# Nanobody swaps against a RelE/StbE family toxin

The target is a bacterial type II toxin-antitoxin system mRNA interferase toxin of the RelE/StbE family.

Target sequence: MAGYSIFFRKSVEKDLSGIPKKDVMKILGRIKDLENDPRPPGSEKLTGQERYRLRQRKYRIVYTIQDDELTVWIVTIGHGKDVYR

Starting nanobody, numbered sequentially along the chain: AVQLQASGGGFVQPGGSLRLSCAASGFHFGLYAMGWFRQAPGKEREFVSAILGYAGDTYYADSVKGRFTISRDNSKNTVYLQMNSLRAEDTATYYCAARLGSVDDSADEYDYWGQGTQVTVSS

Here is the predicted structure of the unmutated complex.
Amino acid sequence: MAGYSIFFRKSVEKDLSGIPKKDVMKILGRIKDLENDPRPPGSEKLTGQERYRLRQRKYRIVYTIQDDELTVWIVTIGHGKDVYR
Amino acid sequence: AVQLQASGGGFVQPGGSLRLSCAASGFHFGLYAMGWFRQAPGKEREFVSAILGYAGDTYYADSVKGRFTISRDNSKNTVYLQMNSLRAEDTATYYCAARLGSVDDSADEYDYWGQGTQVTVSS
């Protein structure tokens, strides 16, 4: 069945490097669900762009959707809107 | 483009050993669980082993526990399957597969697949 392919920008590895293993696994599980529905409940389209935001507990996942290519790009992952360590 | 290229198959006598390799490209290897499945003619593709990208936990089908060892080298984007004490029933085409995040023993859950490498265990 056709679904969306998931790709990650290089910087996402760094975004994940401070996050506990169990939280990373839940974040990746949430991301995998985008293969079947890139606009799930709780997804928020950001103003004037094909950029979307999805929350997983205290984390946010920012991604883009390319419907013509059935592709989702994960752009950043971090704590909500205030990702300061 | 995503590629998974399995290699290392061959002919071996019962009790012998083989090491399979699966070289990956086109995706963030470290975020994917890597799995090995096998399929003998006339049978369904069955789970053999898997390894998490994050944390490195390993999983094995009961039929291969103690004989097979899965490992990965994230610096080379490669997963391996060391197969020892091979038996005739291990004869199959072995496929590597990738699943974002966690492992699963169902082939339908895997995102990317290799073309497979043949393992034949015969006297």

All structures and outcomes here come from calculation, and none has been measured in an experiment.

## Leu100 to glutamine, Tyr112 to asparagine

Glutamine in place of Leu100 and asparagine in place of Tyr112, both in the nanobody's CDR3, are predicted to impair binding severely. Leu100 sits against the target's Phe8, Ile31 and Lys32, while Tyr112 only grazes the target. The candidate has no reliable pose, but a polar amide probably suits that greasy patch poorly.

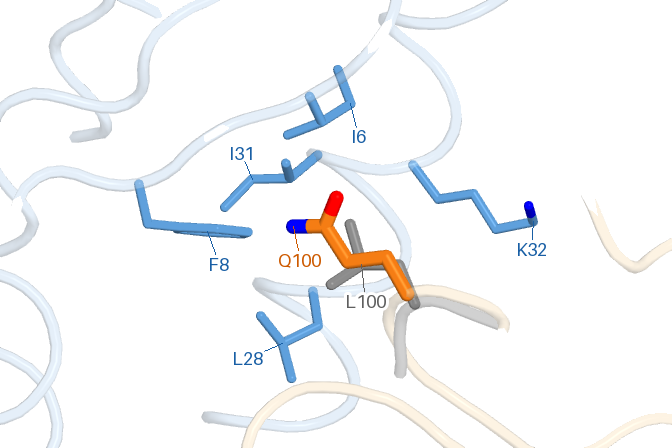
Glutamine (orange) in place of Leu100 (gray), overlaid on the earlier pose, with target Phe8, Ile31 and Lys32 in blue. Each close-up shows one of several predicted models, with close polar atoms joined by dashes; the text goes by what most predictions agree on, which may be fewer bonds.

## Leu31 to asparagine, Asp57 to threonine, Arg99 to leucine

Asparagine in place of Leu31, threonine in place of Asp57 and leucine in place of Arg99 are strongly disfavored by the calculation. Leu31, in CDR1, rests on target Phe8, Leu16 and Leu28, and Asp57, in CDR2, forms a salt bridge with target Lys21. Losing either could outweigh any relief from removing Arg99's positive charge beside target Lys32.

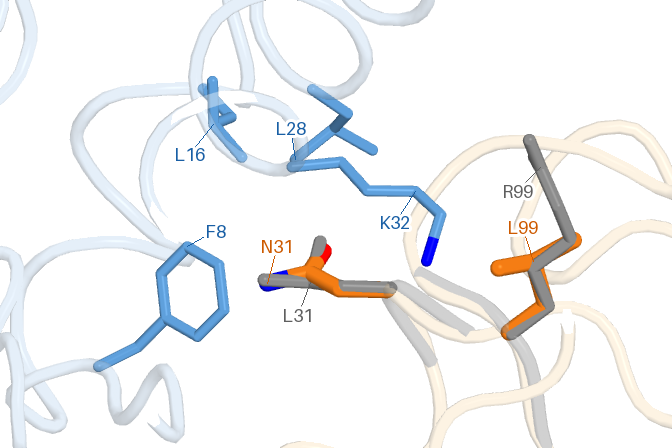
Asn31 and Leu99 overlaid on the earlier pose, near target Phe8, Leu16, Leu28 and Lys32.

## Leu31 to isoleucine

With isoleucine in place of Leu31, the nanobody is predicted to bind worse. The new complex cannot be modelled with confidence. Since size and hydrophobicity hardly change, the patch of target Phe8, Leu16 and Leu28 seems sensitive to shape, preferring a side chain that branches farther from the backbone.

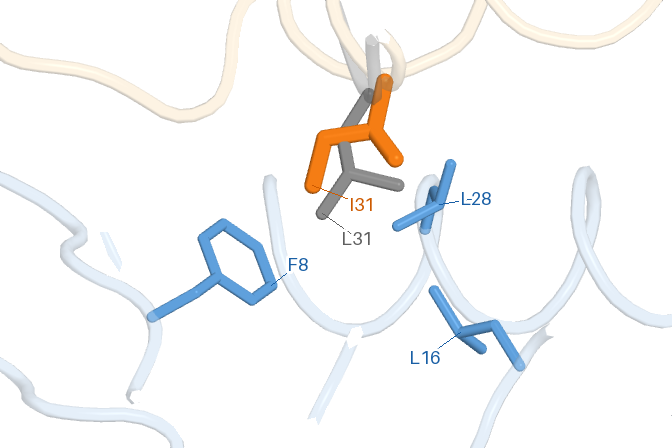
Isoleucine in place of Leu31, with target Phe8, Leu16 and Leu28.

## Arg99 to tyrosine, Glu109 to arginine

Tyrosine in place of Arg99 together with arginine in place of Glu109 is expected to hurt. Both CDR3 residues meet target Lys32, Arg99 by packing and Glu109 through a backbone hydrogen bond. The new geometry is uncertain, but the pair may just move a repulsive charge to another spot near that lysine.

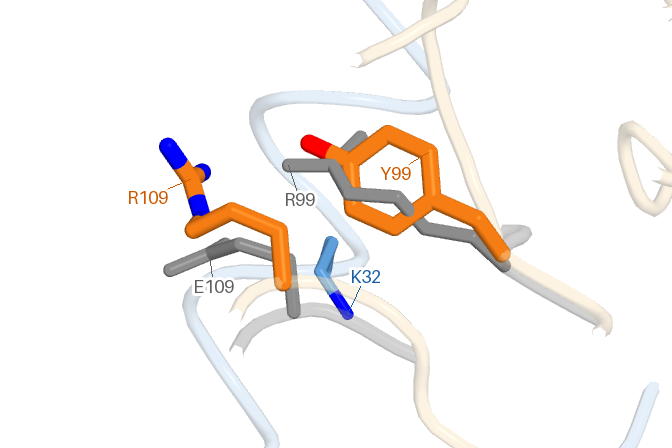
The swaps to Tyr99 and Arg109, with target Lys32.

## Ala55 to valine, Asp57 to asparagine, Gly101 to arginine

A candidate with valine in place of Ala55, asparagine in place of Asp57 and arginine in place of Gly101 is predicted to bind far worse. Ala55 and Asp57 both engage target Lys21, and a neutral amide cannot keep the salt bridge. Arginine may also crowd target Met25 and Leu28, which the glycine just brushes.

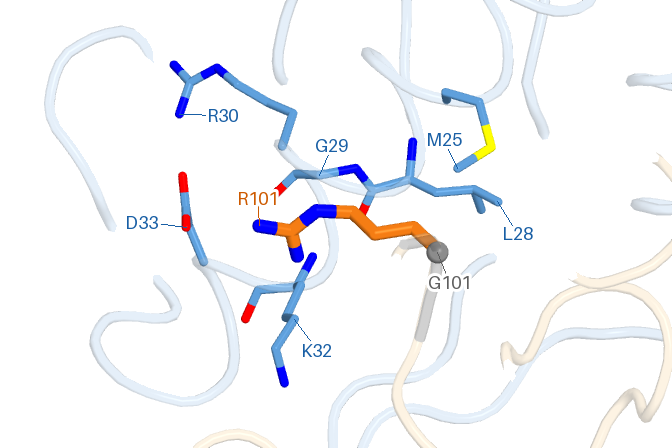
Arginine in place of Gly101, overlaid on the earlier pose near target Met25, Leu28 and Lys32.

## Leu52 to valine

Valine in place of Leu52, in CDR2, is predicted to be tolerated, with essentially no change. It settles against target Met25, which leucine only skims, yet the closer contact brings no evident benefit. The starting design remains the running best.

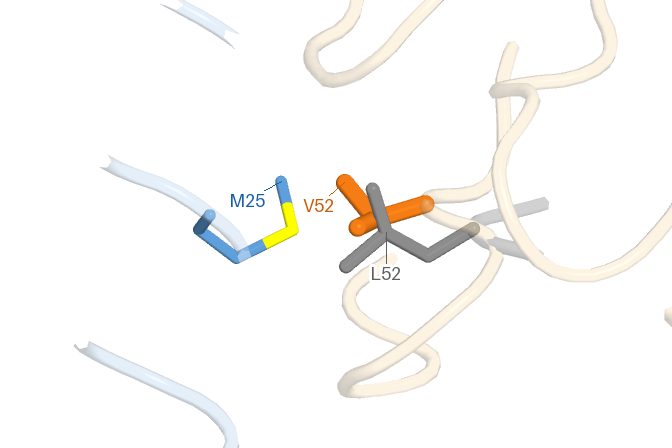
Valine in place of Leu52, beside target Met25.

## Gly26 to tyrosine, Leu31 to tryptophan, Tyr54 to aspartate

The calculation strongly disfavors tyrosine in place of Gly26 with tryptophan in place of Leu31 and aspartate in place of Tyr54. No dependable pose emerges. Tryptophan may be too large for the leucine's site, and aspartate lacks the ring that CDR2's Tyr54 lays on target Lys21 and Val24.

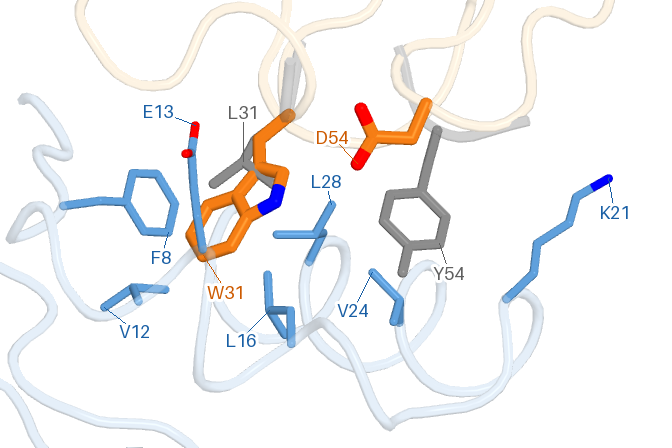
Trp31 and Asp54 overlaid on the earlier pose, with target Phe8, Leu16, Lys21 and Val24.

## His28 to tryptophan, Tyr54 and Ser102 to asparagine

Tryptophan in place of His28, with asparagine in place of both Tyr54 and Ser102, is predicted to impair binding. His28, in CDR1, lies against target Phe8 and Glu13 and hydrogen-bonds to the Phe8 backbone. Extra bulk there or the missing ring at 54 could be responsible, though the candidate does not separate them.

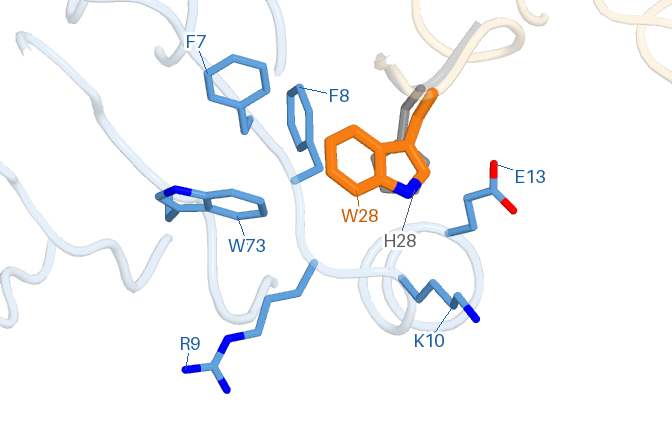
Tryptophan in place of His28, overlaid on the earlier pose near target Phe8 and Glu13.

## Leu31 to lysine, Tyr54 to tryptophan, Asp111 to leucine

Lysine in place of Leu31, tryptophan in place of Tyr54 and leucine in place of Asp111 are together expected to hurt badly. In the old pose, lysine would bring a charge into a hydrophobic patch, and CDR3 would lose Asp111's salt bridge to target Lys32. Either could mask whatever the tryptophan does.

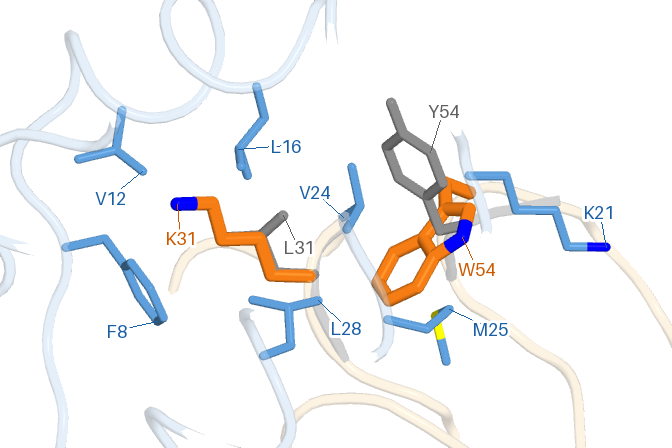
Trp54 and Lys31 overlaid on the earlier pose, with target Phe8, Leu16, Lys21 and Val24.

## Ser102 to aspartate, Glu109 to glycine

Aspartate in place of Ser102 and glycine in place of Glu109 are predicted to improve binding, and both enter the running best. Asp102 makes fuller contact with target Met25 than serine does. Gly109 keeps the hydrogen bond to target Lys32, which needs only the nanobody's backbone. Which CDR3 swap supplies the gain is unresolved.

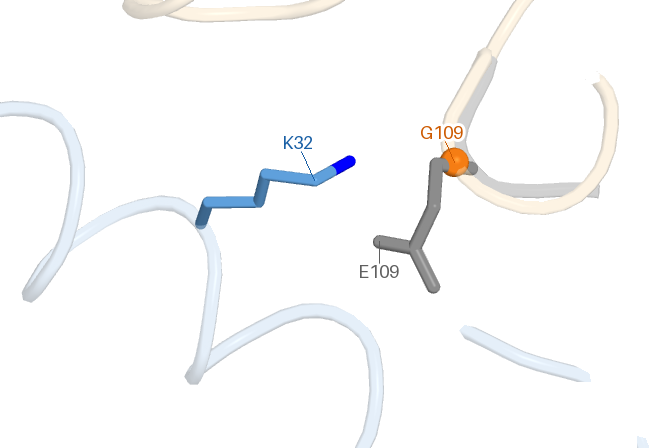
Glycine in place of Glu109, beside target Lys32.

## Tyr54 to phenylalanine, Gly101 to glutamate, Asp102 to serine

Combining phenylalanine in place of Tyr54, glutamate in place of Gly101 and serine in place of Asp102 is predicted to be very damaging. Phenylalanine keeps a ring for target Lys21 and Val24, and serine restores the starting residue. Suspicion therefore falls on glutamate, a charge near target Met25 and Leu28, though there is no trustworthy pose to check.

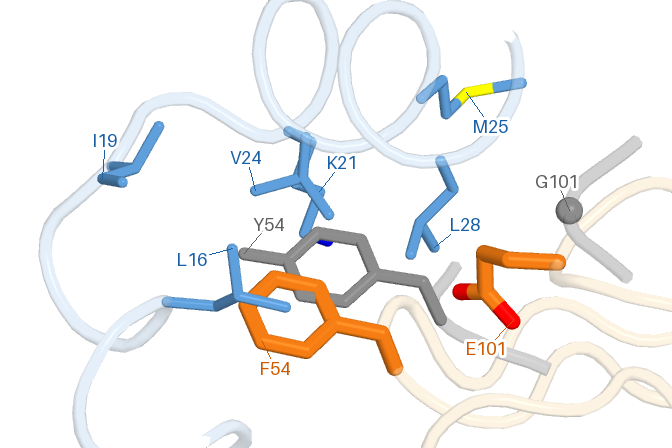
The swaps to Phe54 and Glu101, with target Lys21, Val24, Met25 and Leu28.

## His28 to threonine

Threonine in place of His28 is strongly favored by the calculation and is carried forward. Just before the swap, histidine lies against target Phe8 and Glu13, whereas threonine keeps only the Glu13 contact. The contacts do not explain so large a gain, though a smaller residue may let CDR1 sit more comfortably.

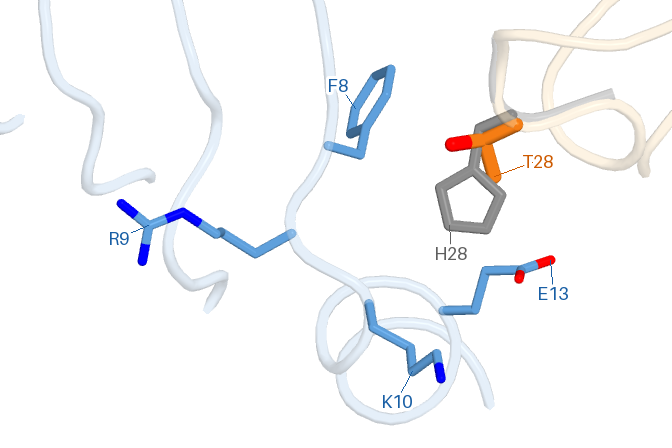
Threonine in place of His28, with target Phe8, Arg9, Lys10 and Glu13.

## Gly30 to serine, Tyr54 to tryptophan, Asp102 to serine

With serine in place of Gly30, tryptophan in place of Tyr54 and serine in place of Asp102, the candidate is predicted to bind better and becomes the running best. Ser30 gives CDR1 a hydrogen bond to target Glu13, which glycine hardly reaches. Tyr54 at this stage hydrogen-bonds to the backbone of target Leu16; the broader tryptophan ring packs against that leucine instead and still covers target Lys21 and Val24.

Ser102 largely lets go of target Met25, but the nanobody's Leu52 and Ala55 now meet it, and Thr28 reaches target Phe8. The gain belongs to the swaps as a set.

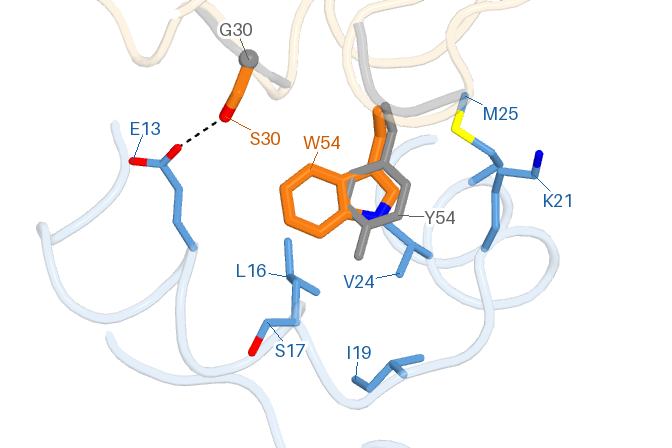
The swaps to Trp54 and Ser30, with target Glu13, Leu16, Lys21 and Val24.

## Leu31 to isoleucine, Leu100 to aspartate, Tyr112 to phenylalanine

Isoleucine in place of Leu31, aspartate in place of Leu100 and phenylalanine in place of Tyr112 are predicted to impair binding greatly. Leu100 now nestles among target Ile6, Phe8, Ile31 and Lys32, where burying a carboxylate is probably costly despite the lysine. Isoleucine at nanobody position 31, already disfavored alone, may add to the loss.

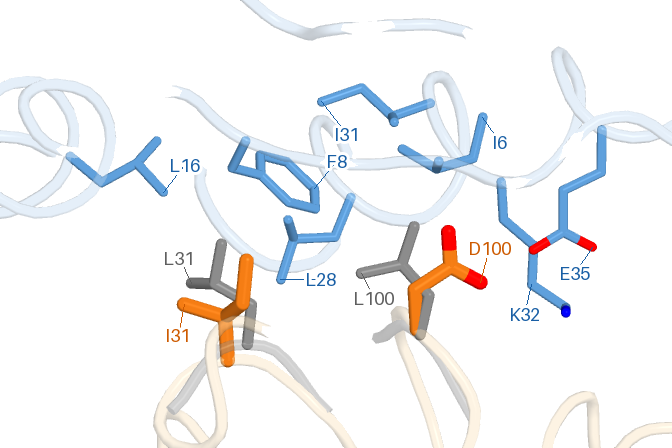
Nanobody Asp100 and Ile31 overlaid on the earlier pose, with target Ile6, Phe8, Leu16, Ile31 and Lys32.

## Gly109 to aspartate, Asp111 to glutamate

Aspartate in place of Gly109 and glutamate in place of Asp111 are expected to make little difference, and neither is kept. Asp109 adds a salt bridge to target Lys32. Glu111 retains its own but presses against the like-charged target Glu35, and nanobody Leu52 slips off target Met25. These changes may roughly cancel.

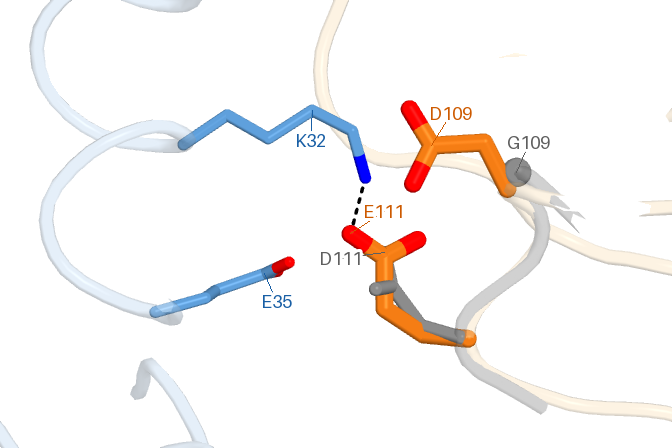
The swaps to Glu111 and Asp109, with target Lys32 and Glu35.

## Trp54 to lysine, Gly101 to phenylalanine

The nanobody with lysine in place of Trp54 and phenylalanine in place of Gly101 is predicted to bind much worse. Lysine gives up the ring covering target Leu16, Lys21 and Val24, and would put a positive charge beside Lys21. Phenylalanine may not fit where glycine does, although the pose is too uncertain to tell.

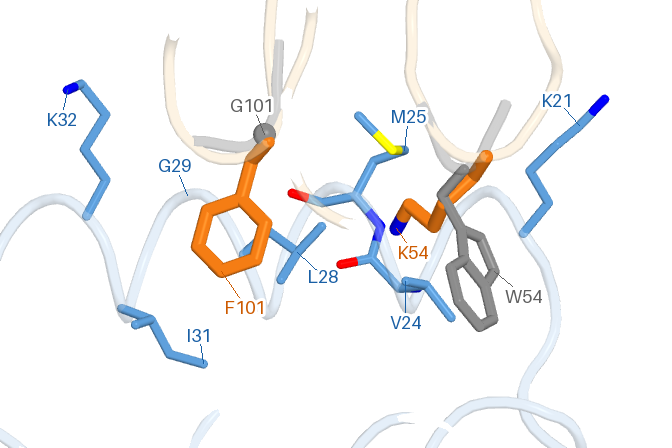
Lys54 and Phe101 overlaid on the earlier pose, near target Lys21, Val24, Met25 and Leu28.

## Thr28 to histidine, Trp54 to tyrosine

Histidine in place of Thr28 and tyrosine in place of Trp54, both starting residues, are heavily disfavored by the calculation. Histidine touches target Phe8 and Glu13 just as threonine does. Tyrosine trades packing on target Leu16 for the backbone hydrogen bond, and nanobody Ala55 loses target Met25. These modest shifts hardly account for so large a drop, but it agrees with the earlier preference for threonine alone.

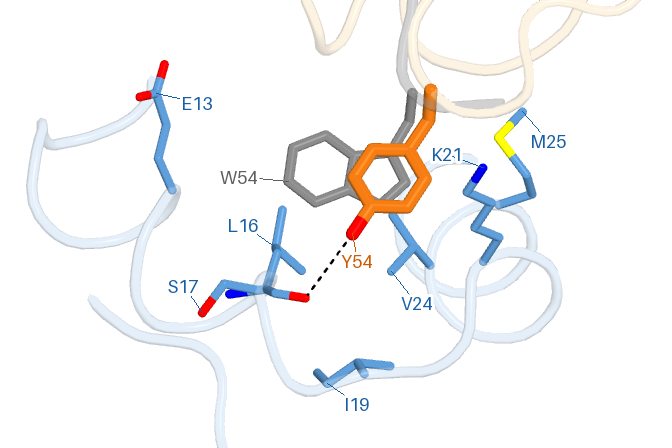
Tyrosine in place of Trp54, with target Leu16, Lys21, Val24 and Met25.

## Gly26 to aspartate, Tyr32 to lysine

In CDR1, aspartate in place of Gly26 and lysine in place of Tyr32 are predicted to be highly damaging. Tyr32 hydrogen-bonds to the backbone of Ile6 on a target strand, while Gly26 scarcely reaches target Phe7. Losing the tyrosine seems the likelier cause, though the loop may also need glycine's flexibility.

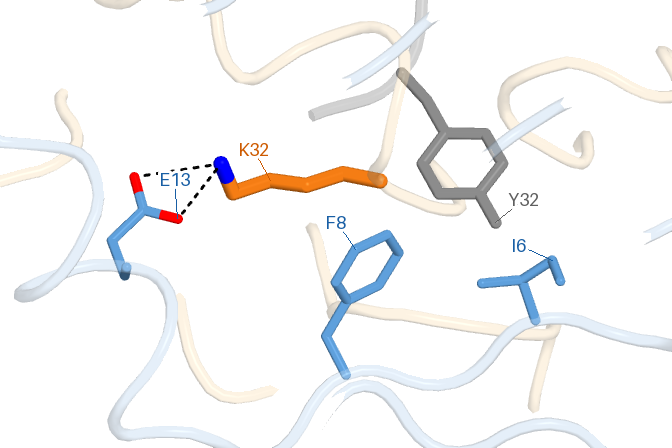
Lysine in place of Tyr32, with target Ile6, Phe8 and Glu13.

## Thr28 to leucine, Trp54 to threonine, Asp111 to histidine

Leucine in place of Thr28, threonine in place of Trp54 and histidine in place of Asp111 are expected to hurt a great deal. The candidate cannot be placed reliably. It adds bulk near target Phe8 and Glu13, removes the ring over target Leu16 and Val24, and takes an acidic partner from target Lys32, any of which could contribute.

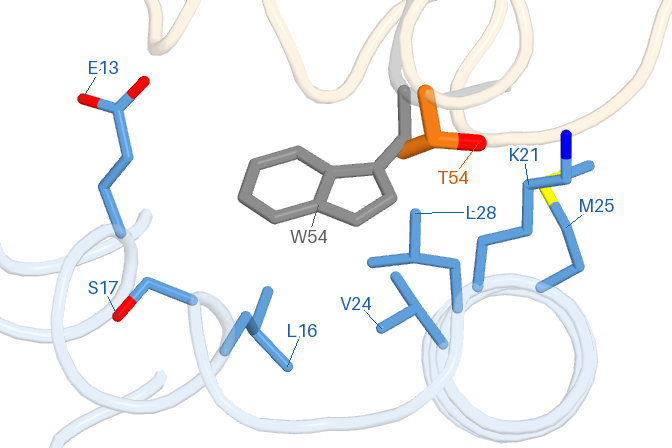
Threonine in place of Trp54, with target Leu16, Lys21 and Val24.

## The overall best and what this target wants

The best design has threonine in place of His28, serine in place of Gly30, tryptophan in place of Tyr54 and glycine in place of Glu109. It is predicted to bind far better than the start, with a confidently modelled interface.

Its sequence: AVQLQASGGGFVQPGGSLRLSCAASGFTFSLYAMGWFRQAPGKEREFVSAILGWAGDTYYADSVKGRFTISRDNSKNTVYLQMNSLRAEDTATYYCAARLGSVDDSADGYDYWGQGTQVTVSS

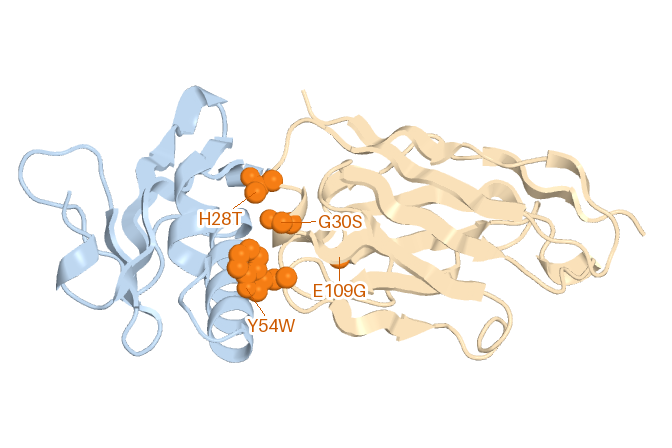
The whole final complex, with the target pale blue, the nanobody pale orange and side chains that differ from the start as orange spheres.

The predictions favor a hydrophobic center, with nanobody Leu31 and Leu100 meeting the target's strand at Phe8 and the helical residues around it. The clearest evidence is at position 31, where even isoleucine is disfavored. Alongside, they favor a broad aromatic ring at 54 over target Leu16, Lys21 and Val24, although that position never changes alone. Nanobody position 52 accepts leucine or valine near target Met25.

Around this center, the calculation prefers threonine to histidine at 28, the only swap shown to be strongly favored by itself. The best design also uses Ser30 to hydrogen-bond to target Glu13 and Tyr32 to reach the backbone of target Ile6. It holds target Lys32 with an acid at 111 and the backbone at 109, and a candidate with more negative charge there shows no net predicted gain.

The predictions argue against polar or charged residues at nanobody positions 31 and 100, bulky ones at 28 and 101, and loss of the ring at 54, the tyrosine at 32 or the acid at 111. Most of these warnings rest on combined swaps, so the share of each position remains an inference.